The binder covered a stretch of β-sheet, and the loops at its edges, on a YchJ-like middle NTF2-like domain-containing protein from an unclassified Microbulbifer. The surface was largely hydrophobic and aromatic, with acidic side chains around the rim. Every structure and binding outcome here is a computed prediction, and none comes from an experiment.

Target sequence: MIMGINFCPCGSGQLFVDCCKDYVIGGAYPLDAETLIRSRHTAELLGCSTYIQDTWCPETYPGKDKVNMNCTQWTDMKIIDVFGGDDDIIVHVQKKYIENNCEHYVDKNLLIIRVGGKLMFYYSLE

Starting sequence of the 66-residue minibinder: LKLRILRRIVEAAKAKRGGYSPEQALRDAVKLFPDLAEEIIKLFKEEFGEKYENKAKKEIEKFLNQ

The predicted pose of the binder on its target:
Amino acid sequence: MIMGINFCPCGSGQLFVDCCKDYVIGGAYPLDAETLIRSRHTAELLGCSTYIQDTWCPETYPGKDKVNMNCTQWTDMKIIDVFGGDDDIIVHVQKKYIENNCEHYVDKNLLIIRVGGKLMFYYSLE
Amino acid sequence: LKLRILRRIVEAAKAKRGGYSPEQALRDAVKLFPDLAEEIIKLFKEEFGEKYENKAKKEIEKFLNQ
């Protein structure tokens, strides 16, 4: 289990305490899209619902009852590309999970917008 | 704000970011901005070709019928 005391599940190669801890439970707010996406991935795996809500654009936030966290046990995440401008950014990530001893990869395009000076998750594109 | 985001979605599909297709972008655009139906039709037709006028109209119809 890599949660809590080992390498950060965001795939940065850093320990959790040196990477996502300050954001997920430490009260810091991400200043760039990669950090936002890495910290939200970690928070999803840890079930930190307050952080997920705090970093989600209110316009598109579906409500606590509709957010399914930790439904897929992701074992890896890589940021493939970052595209866009300062206020509307798309981050292409590839996430991996293992099921029935087989690796499965999922590509996601994550749309981020700046609201009130903060970069916030907006929508997961198809 | 909505139009800016819509144009970013279309730009991502034009660049095929992560294999993102015009069909996927159209479904996303309609889900996010159903109130911009006419803008969606116009933009997809202009950026992806004449066939997308009817494709966009069909996606909007599917959204309204759910």
């Amino acid at each position: 289990m890599i949660m809590g005391i080992n390498f950060c599940p965001c795939g940065s190669g850093q320990l959790f305490v040196d990477c996502c801890k300050d954001y997920v439970i430490g009260g810091a707010y991400p200043l760039d899209a990669e950090t936002l996406i890495r910290s939200r991935h970690t928070a999803e795996l840890l079930g930190c619902s307050t952080y997920i809500q705090d970093t989600w654009c209110p316009e598109t936030y579906p409500g606590k009852d509709k957010v399914n966290m930790n439904c897929t046990q992701w074992t890896d995440m890589k940021i493939i590309d970052v595209f866009g401008g300062d206020d509307d950014i798309i981050v292409h990530v590839q996430k991996k999970y293992i099921e029935n001893n087989c690796e499965h990869y999922v590509d996601k395009n994550l749309l981020i917008i700046r609201v009130g000076g903060k970069l916030m998750f907006y929508y997961s594109l198809e | 704000l909505k139009l800016r985001i819509l144009r970013r979605i279309v730009e991502a599909a034009k660049a095929k970011r992560g294999g993102y297709s015009p069909e996927q972008a159209l479904r996303d655009a309609v889900k996010l901005f159903p109130d911009l139906a006419e803008e969606i039709i116009k933009l997809f037709k202009e950026e992806f070709g004449e066939k997308y006028e009817n494709k966009a109209k069909k996606e909007i119809e599917k959204f309204l019928n759910q």

The binder's first helix lay across the target's Phe83, Asp88, Ile90, Leu111 and Ile113, while its second met Tyr122, Tyr123, Leu125 and the C-terminal Glu126. Each candidate carried one substitution and was compared with the baseline, the best design up to that point.

## Candidate 1: Arg27Asn

Arg27, in the binder's second helix, lay against the target's Glu126 and formed a salt bridge with it. The prediction for Arg27Asn was impaired binding. Asparagine only grazed Glu126, and elsewhere the binder's Arg17 lost a backbone hydrogen bond to the target's Asn109. A short, neutral amide probably lacked the reach and charge to engage this acidic tail. The starting design remained the baseline.

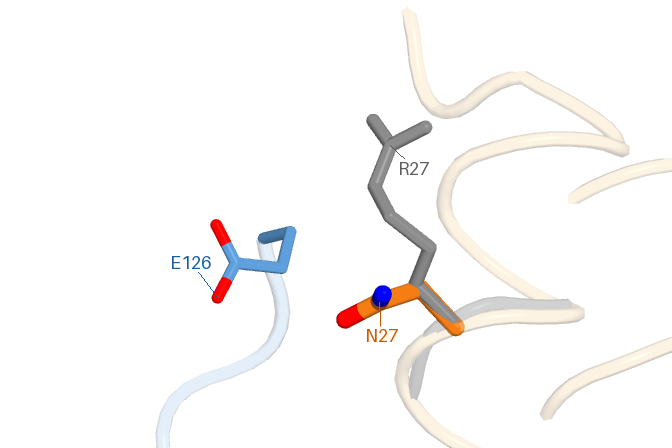
Arg27Asn beside the target's Glu126, with the old side chain in gray, the new one in orange and the target in blue. The close-ups each come from a single predicted structure, whose polar contacts are dashed; the text goes by what most predictions agree on, which may be fewer bonds.

## Candidate 2: Arg8Phe

Arg8, in the first helix, rested on the target's Gly84 and Ile90 and paired with Asp88. With Arg8Phe in place, binding was expected to increase relative to the baseline. The ring packed against the target's Phe83, Gly84, Asp88, Ile89, Ile90 and Leu111. Elsewhere, the binder's Ala15 reached Phe83, and Gly18 took over the backbone hydrogen bond to Asn109. Covering this mostly nonpolar patch was apparently worth more than the salt bridge, especially as the binder's Arg4 also paired with Asp88. This became the baseline.

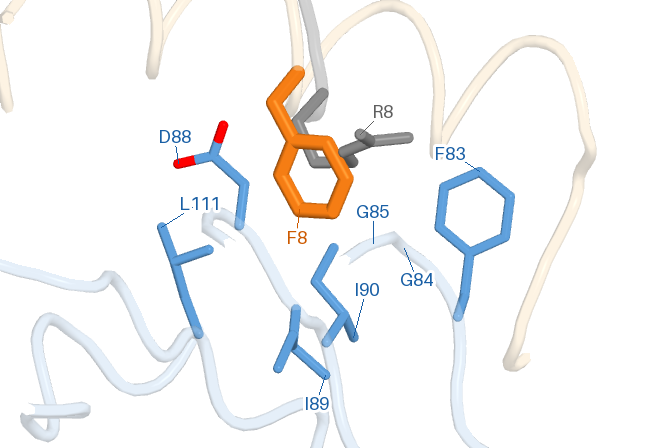
Arg8Phe among the target's Phe83, Gly84, Asp88, Ile89, Ile90 and Leu111.

## Candidate 3: Gly18Tyr

Gly18, in the loop between the binder's first two helices, made a backbone hydrogen bond to the target's Asn109. Once Gly18Tyr was made, the modelled interaction was about as strong as before. Tyrosine lay against the target's His92 instead, and the binder's Gln24 lost its hydrogen bond to the Glu126 backbone. The new packing may simply have offset those losses. Glycine was kept.

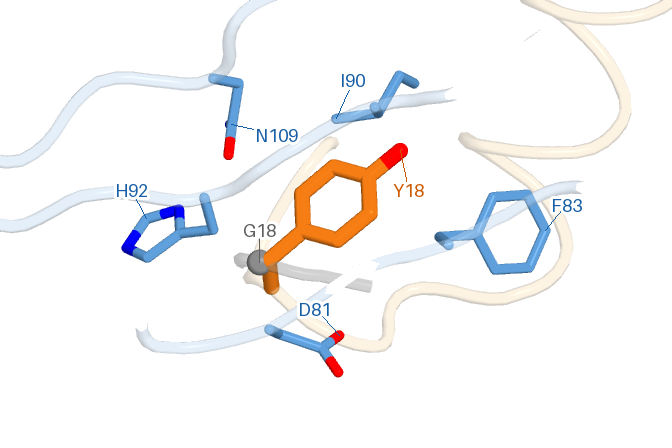
Gly18Tyr near the target's Phe83, His92 and Asn109.

## Candidate 4: Tyr20Ile

Tyr20, further along that loop, rested on the target's Leu125. My read on the Tyr20Ile prediction was probably no real difference in affinity. Isoleucine touched the target's Asn109 instead, and the binder's Gln24 no longer packed against Glu126. The aromatic ring seemed dispensable here, but the exchange gained nothing, and the baseline stood.

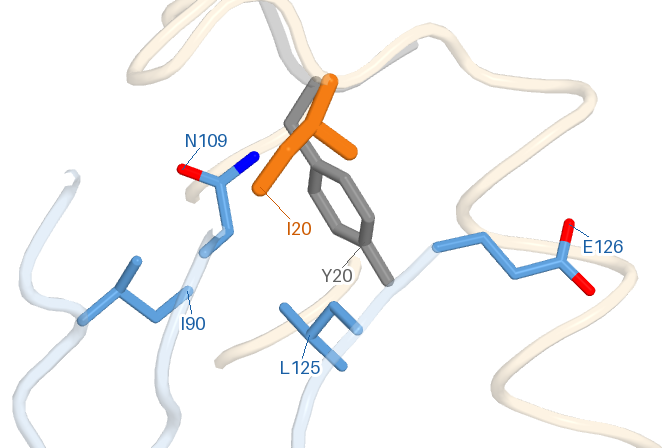
Tyr20Ile with the target's Ile90, Asn109, Leu125 and Glu126.

## Candidate 5: Phe8Tyr

The binder's Phe8 sat on the target patch formed by Phe83, Gly84, Asp88, Ile89, Ile90 and Leu111. The Phe8Tyr variant looked like a far worse binder in the model. Tyrosine hydrogen-bonded to the backbone of the target's Phe83 and Asp88 but gave up packing with Phe83 and Ile89. The binder's Ala12 and Ala15 also came off Phe83. I suspect that accommodating the hydroxyl disturbed the seating of the ring and its helix, at a cost the new hydrogen bonds could not repay. Phenylalanine stayed.

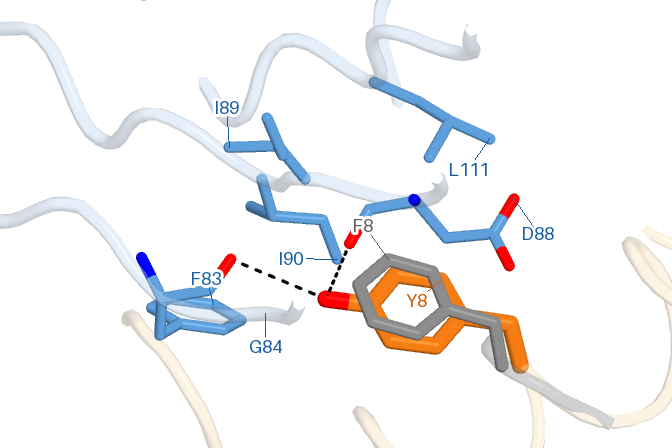
Phe8Tyr against the target's Phe83, Gly84, Asp88, Ile89, Ile90 and Leu111.

## Candidate 6: Leu32Met

Leu32, at the end of the second helix, leaned on the target's Tyr122 and Tyr123. For Leu32Met, the calculation indicated essentially unaltered binding. Methionine kept both tyrosines and reached the target's Leu111, while the binder's Ile9 lost contact with that same leucine. One hydrophobic side chain evidently served as well as the other, and leucine was retained.

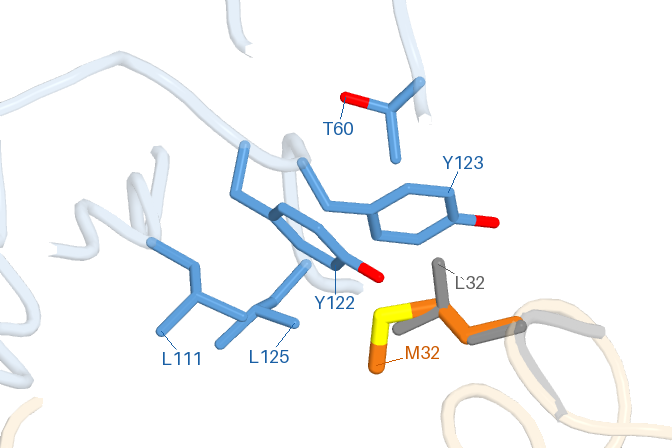
Leu32Met beside the target's Leu111, Tyr122, Tyr123 and Leu125.

## Candidate 7: Gln24Met

Gln24, in the second helix, packed against the target's Glu126 and hydrogen-bonded to its backbone. With Gln24Met, binding was expected to stay level with the baseline. Methionine preserved the packing without the hydrogen bond, which suggested that this bond at the rim contributed little. The substitution was not carried forward.

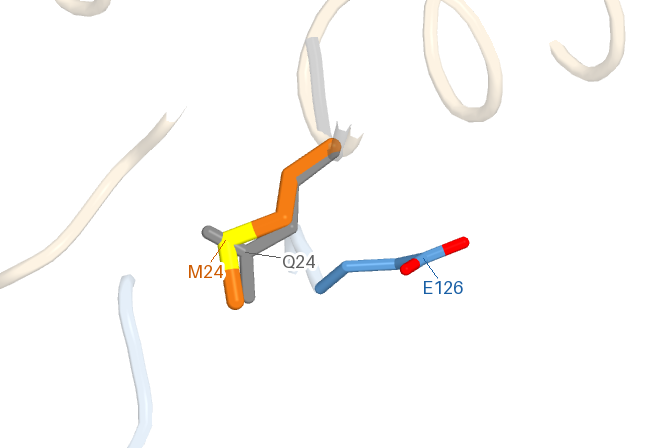
Gln24Met next to the target's Glu126.

## Candidate 8: Ile5Gly

Ile5, early in the first helix, touched the target's Ile113 and Tyr122. Once Ile5Gly was made, the predicted interaction was severely undermined. The binder could no longer be placed reliably on the target, so there were no new contacts to interpret. Glycine probably left a gap over the hydrophobic sheet, and its flexibility may also have loosened the helix. Isoleucine stayed.

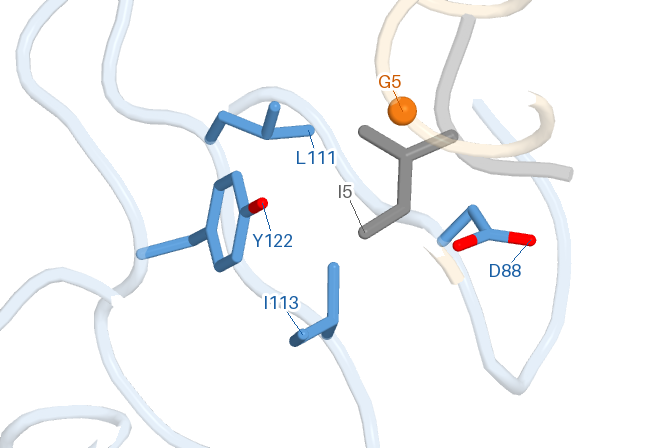
Ile5Gly with the target's Asp88, Leu111, Ile113 and Tyr122.

## Candidate 9: Gly18Ser

The binder's loop residue Gly18 still held its backbone hydrogen bond to the target's Asn109. I read the Gly18Ser prediction as probably no real change in affinity. Serine instead touched and hydrogen-bonded to the target's His92, and the binder's Arg4 gained a hydrogen bond to the Asp87 backbone. As with tyrosine, trading Asn109 for His92 seemed an even exchange, and the baseline was unchanged.

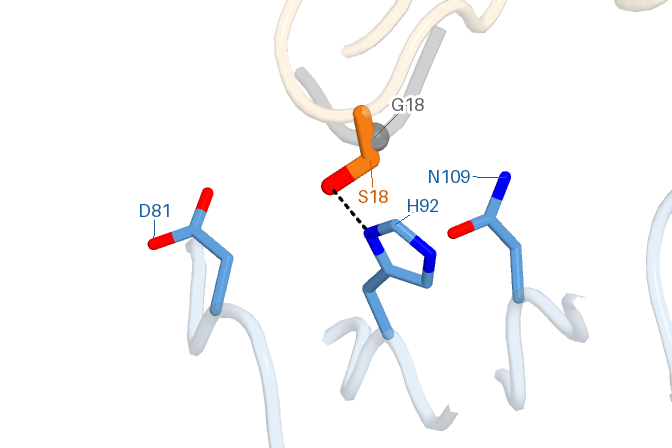
Gly18Ser near the target's Asp81, His92 and Asn109.

## Candidate 10: Phe8His

Phe8 in the binder's first helix spanned the target's sheet from Phe83 and Ile89 to Leu111. The Phe8His variant was modelled as a worse binder than the baseline. Histidine kept Gly84, Asp88 and Ile90 and hydrogen-bonded to Asp88, but lost Phe83, Ile89 and Leu111. A smaller, polar ring presumably covered the patch less well, and again added hydrogen bonds did not compensate. It was set aside.

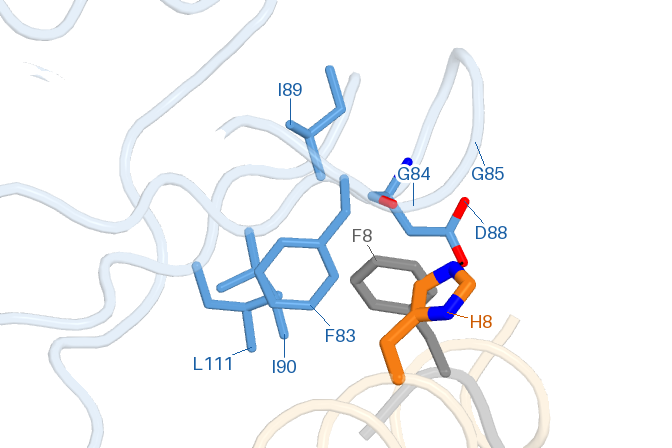
Phe8His among the target's Phe83, Gly84, Asp88, Ile89, Ile90 and Leu111.

## Candidate 11: Phe8Met

The same binder ring, packed against the target's Phe83, Ile90, Leu111 and their neighbours, was next replaced by methionine. The computed result for Phe8Met was weaker binding. Methionine touched only Asp88, Ile89 and Ile90, and the first helix lost further packing, from Ile5 to the target's Ile113, Ile9 to Leu111 and Ala12 to Phe83. Hydrophobicity alone appeared insufficient, and the breadth and rigidity of the phenyl ring probably mattered too. Phe8 remained.

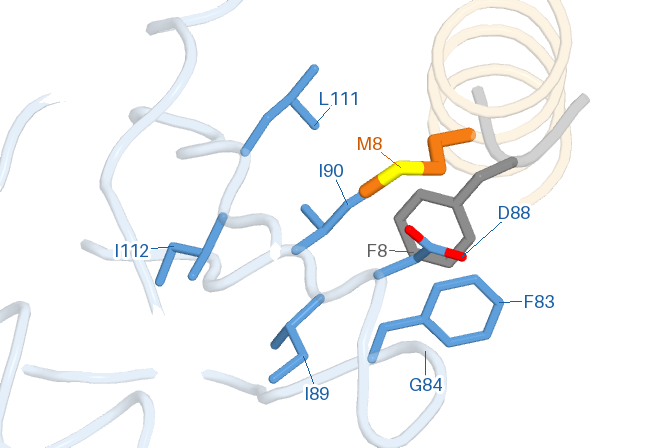
Phe8Met against the target's Phe83, Asp88, Ile89, Ile90 and Leu111.

## Candidate 12: Ala12Ser

Ala12, a helical turn beyond the binder's Phe8, packed against the target's Phe83. With Ala12Ser, binding was expected to rise above the baseline. Serine only brushed the target's Ile90. The binder's Phe8 and Ala15 lost contact with Phe83, and Arg17 lost its salt bridge to the target's Asp81. These contacts did not explain the gain, though they suggested that ring packing on Phe83 was not essential. The new baseline was Arg8Phe+Ala12Ser.

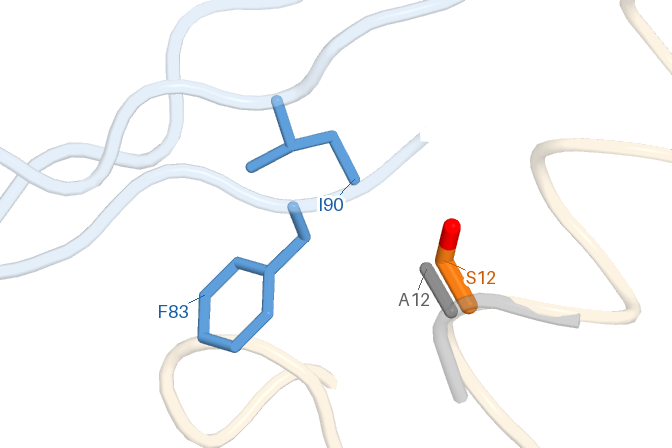
Ala12Ser beside the target's Phe83 and Ile90.

## Candidate 13: Arg27Glu

The binder's Arg27 was still packed against the target's Glu126 and salt-bridged to it. Once Arg27Glu was made, the modelled interaction was weakened. Glutamate maintained the packing but placed a negative charge beside Glu126, which already had the binder's Asp28 nearby. Since asparagine had also fared worse, the missing salt bridge was the likeliest common cause. Arginine was kept.

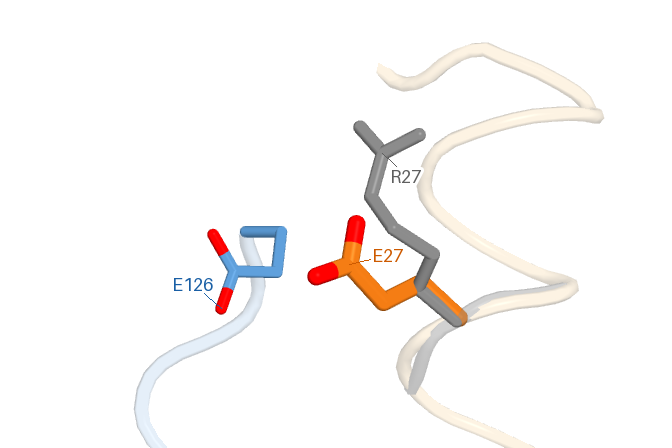
Arg27Glu next to the target's Glu126.

## Candidate 14: Leu32Arg

The binder's Leu32 lay on the target's Tyr122 and Tyr123. My reading of the Leu32Arg prediction was probably a large loss in affinity. No dependable bound arrangement emerged. Given that methionine had been tolerated, the likely problem was forcing a long, charged side chain into a nonpolar contact. The baseline kept leucine.

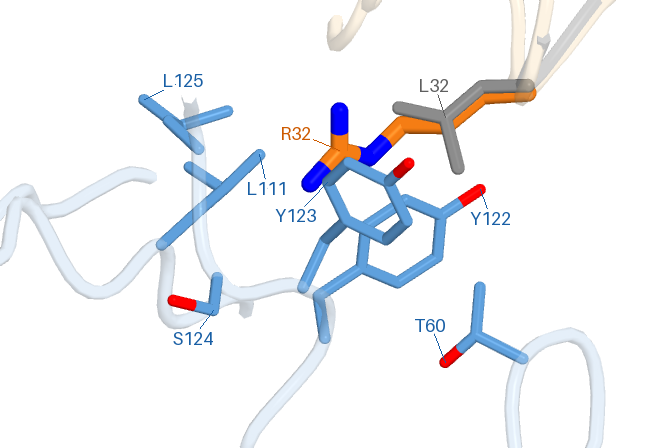
Leu32Arg, laid onto the baseline's pose, with the target's Leu111, Tyr122, Tyr123 and Leu125.

## Candidate 15: Asp28Gln

Asp28, in the second helix, packed against the target's Tyr123, Leu125 and Glu126 and hydrogen-bonded to the Glu126 backbone, despite the neighbouring like charge. The Asp28Gln variant looked like a much poorer binder in the prediction. Glutamine kept the hydrogen bond and the contacts with Tyr123 and Leu125. However, packing on Glu126 disappeared here and at the binder's Gln24 and Arg27, along with the Arg27 salt bridge. The longer side chain may have displaced the target's tail, outweighing any relief from repulsion. Aspartate stayed.

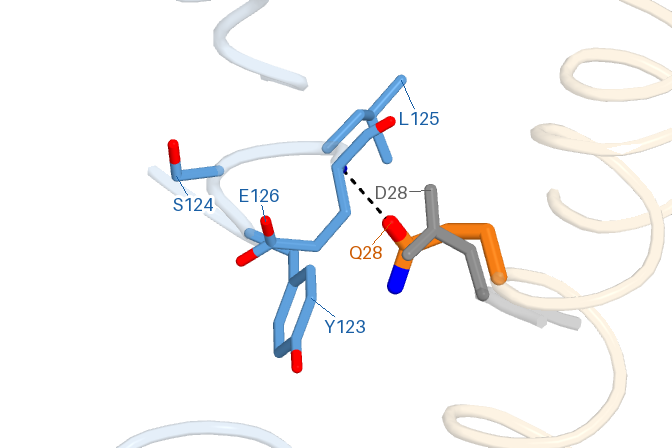
Asp28Gln against the target's Tyr123, Ser124, Leu125 and Glu126.

## Candidate 16: Lys31Asn

Lys31, late in the second helix, only skimmed the target's Tyr123. For Lys31Asn, predicted binding was about the same. Asparagine was equally peripheral, so this position probably contributed little with either side chain. Lysine was retained.

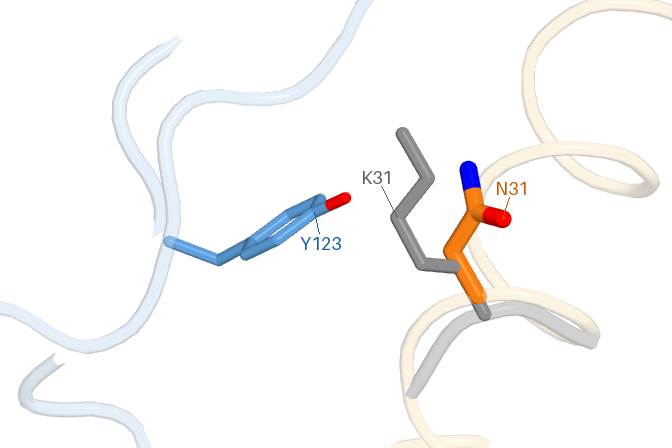
Lys31Asn near the target's Tyr123.

## The resulting design and what the target wants

The best design overall was Arg8Phe+Ala12Ser. It was predicted to bind far better than the starting design, with a confidently modelled interface.

Final sequence: LKLRILRFIVESAKAKRGGYSPEQALRDAVKLFPDLAEEIIKLFKEEFGEKYENKAKKEIEKFLNQ

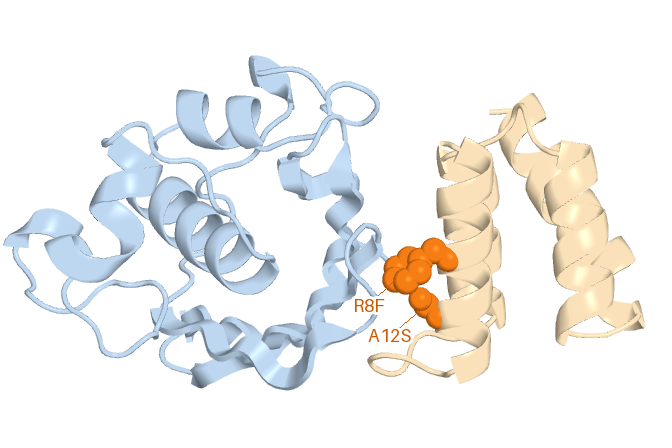
The whole final complex, with the target in pale blue, the binder in pale orange and the substituted side chains Phe8 and Ser12 as orange spheres.

The predictions favored a hydrophobic centre built on binder positions 5, 8 and 32. Isoleucine at 5 covered the target's Ile113 and Tyr122, and either leucine or methionine at 32 suited Tyr122 and Tyr123. Position 8, over the target's Ile89, Ile90 and Leu111, did best with phenylalanine, ahead of arginine, tyrosine, histidine and methionine. Serine was preferred to alanine at 12, for reasons the contacts left open.

At the acidic rim, the predictions favored arginine at binder position 27 to pair with the target's Glu126, and the short aspartate at 28 beside it. The binder's Arg4 paired with Asp88, although that position was never varied. Positions 18, 20, 24 and 31 tolerated the substitutions tried without benefiting from them.

The changes to avoid, by these predictions, were removing the side chain at 5, putting arginine at 32, giving up the positive charge at 27, lengthening Asp28 to glutamine, and trading nonpolar packing at 8 for hydrogen bonds.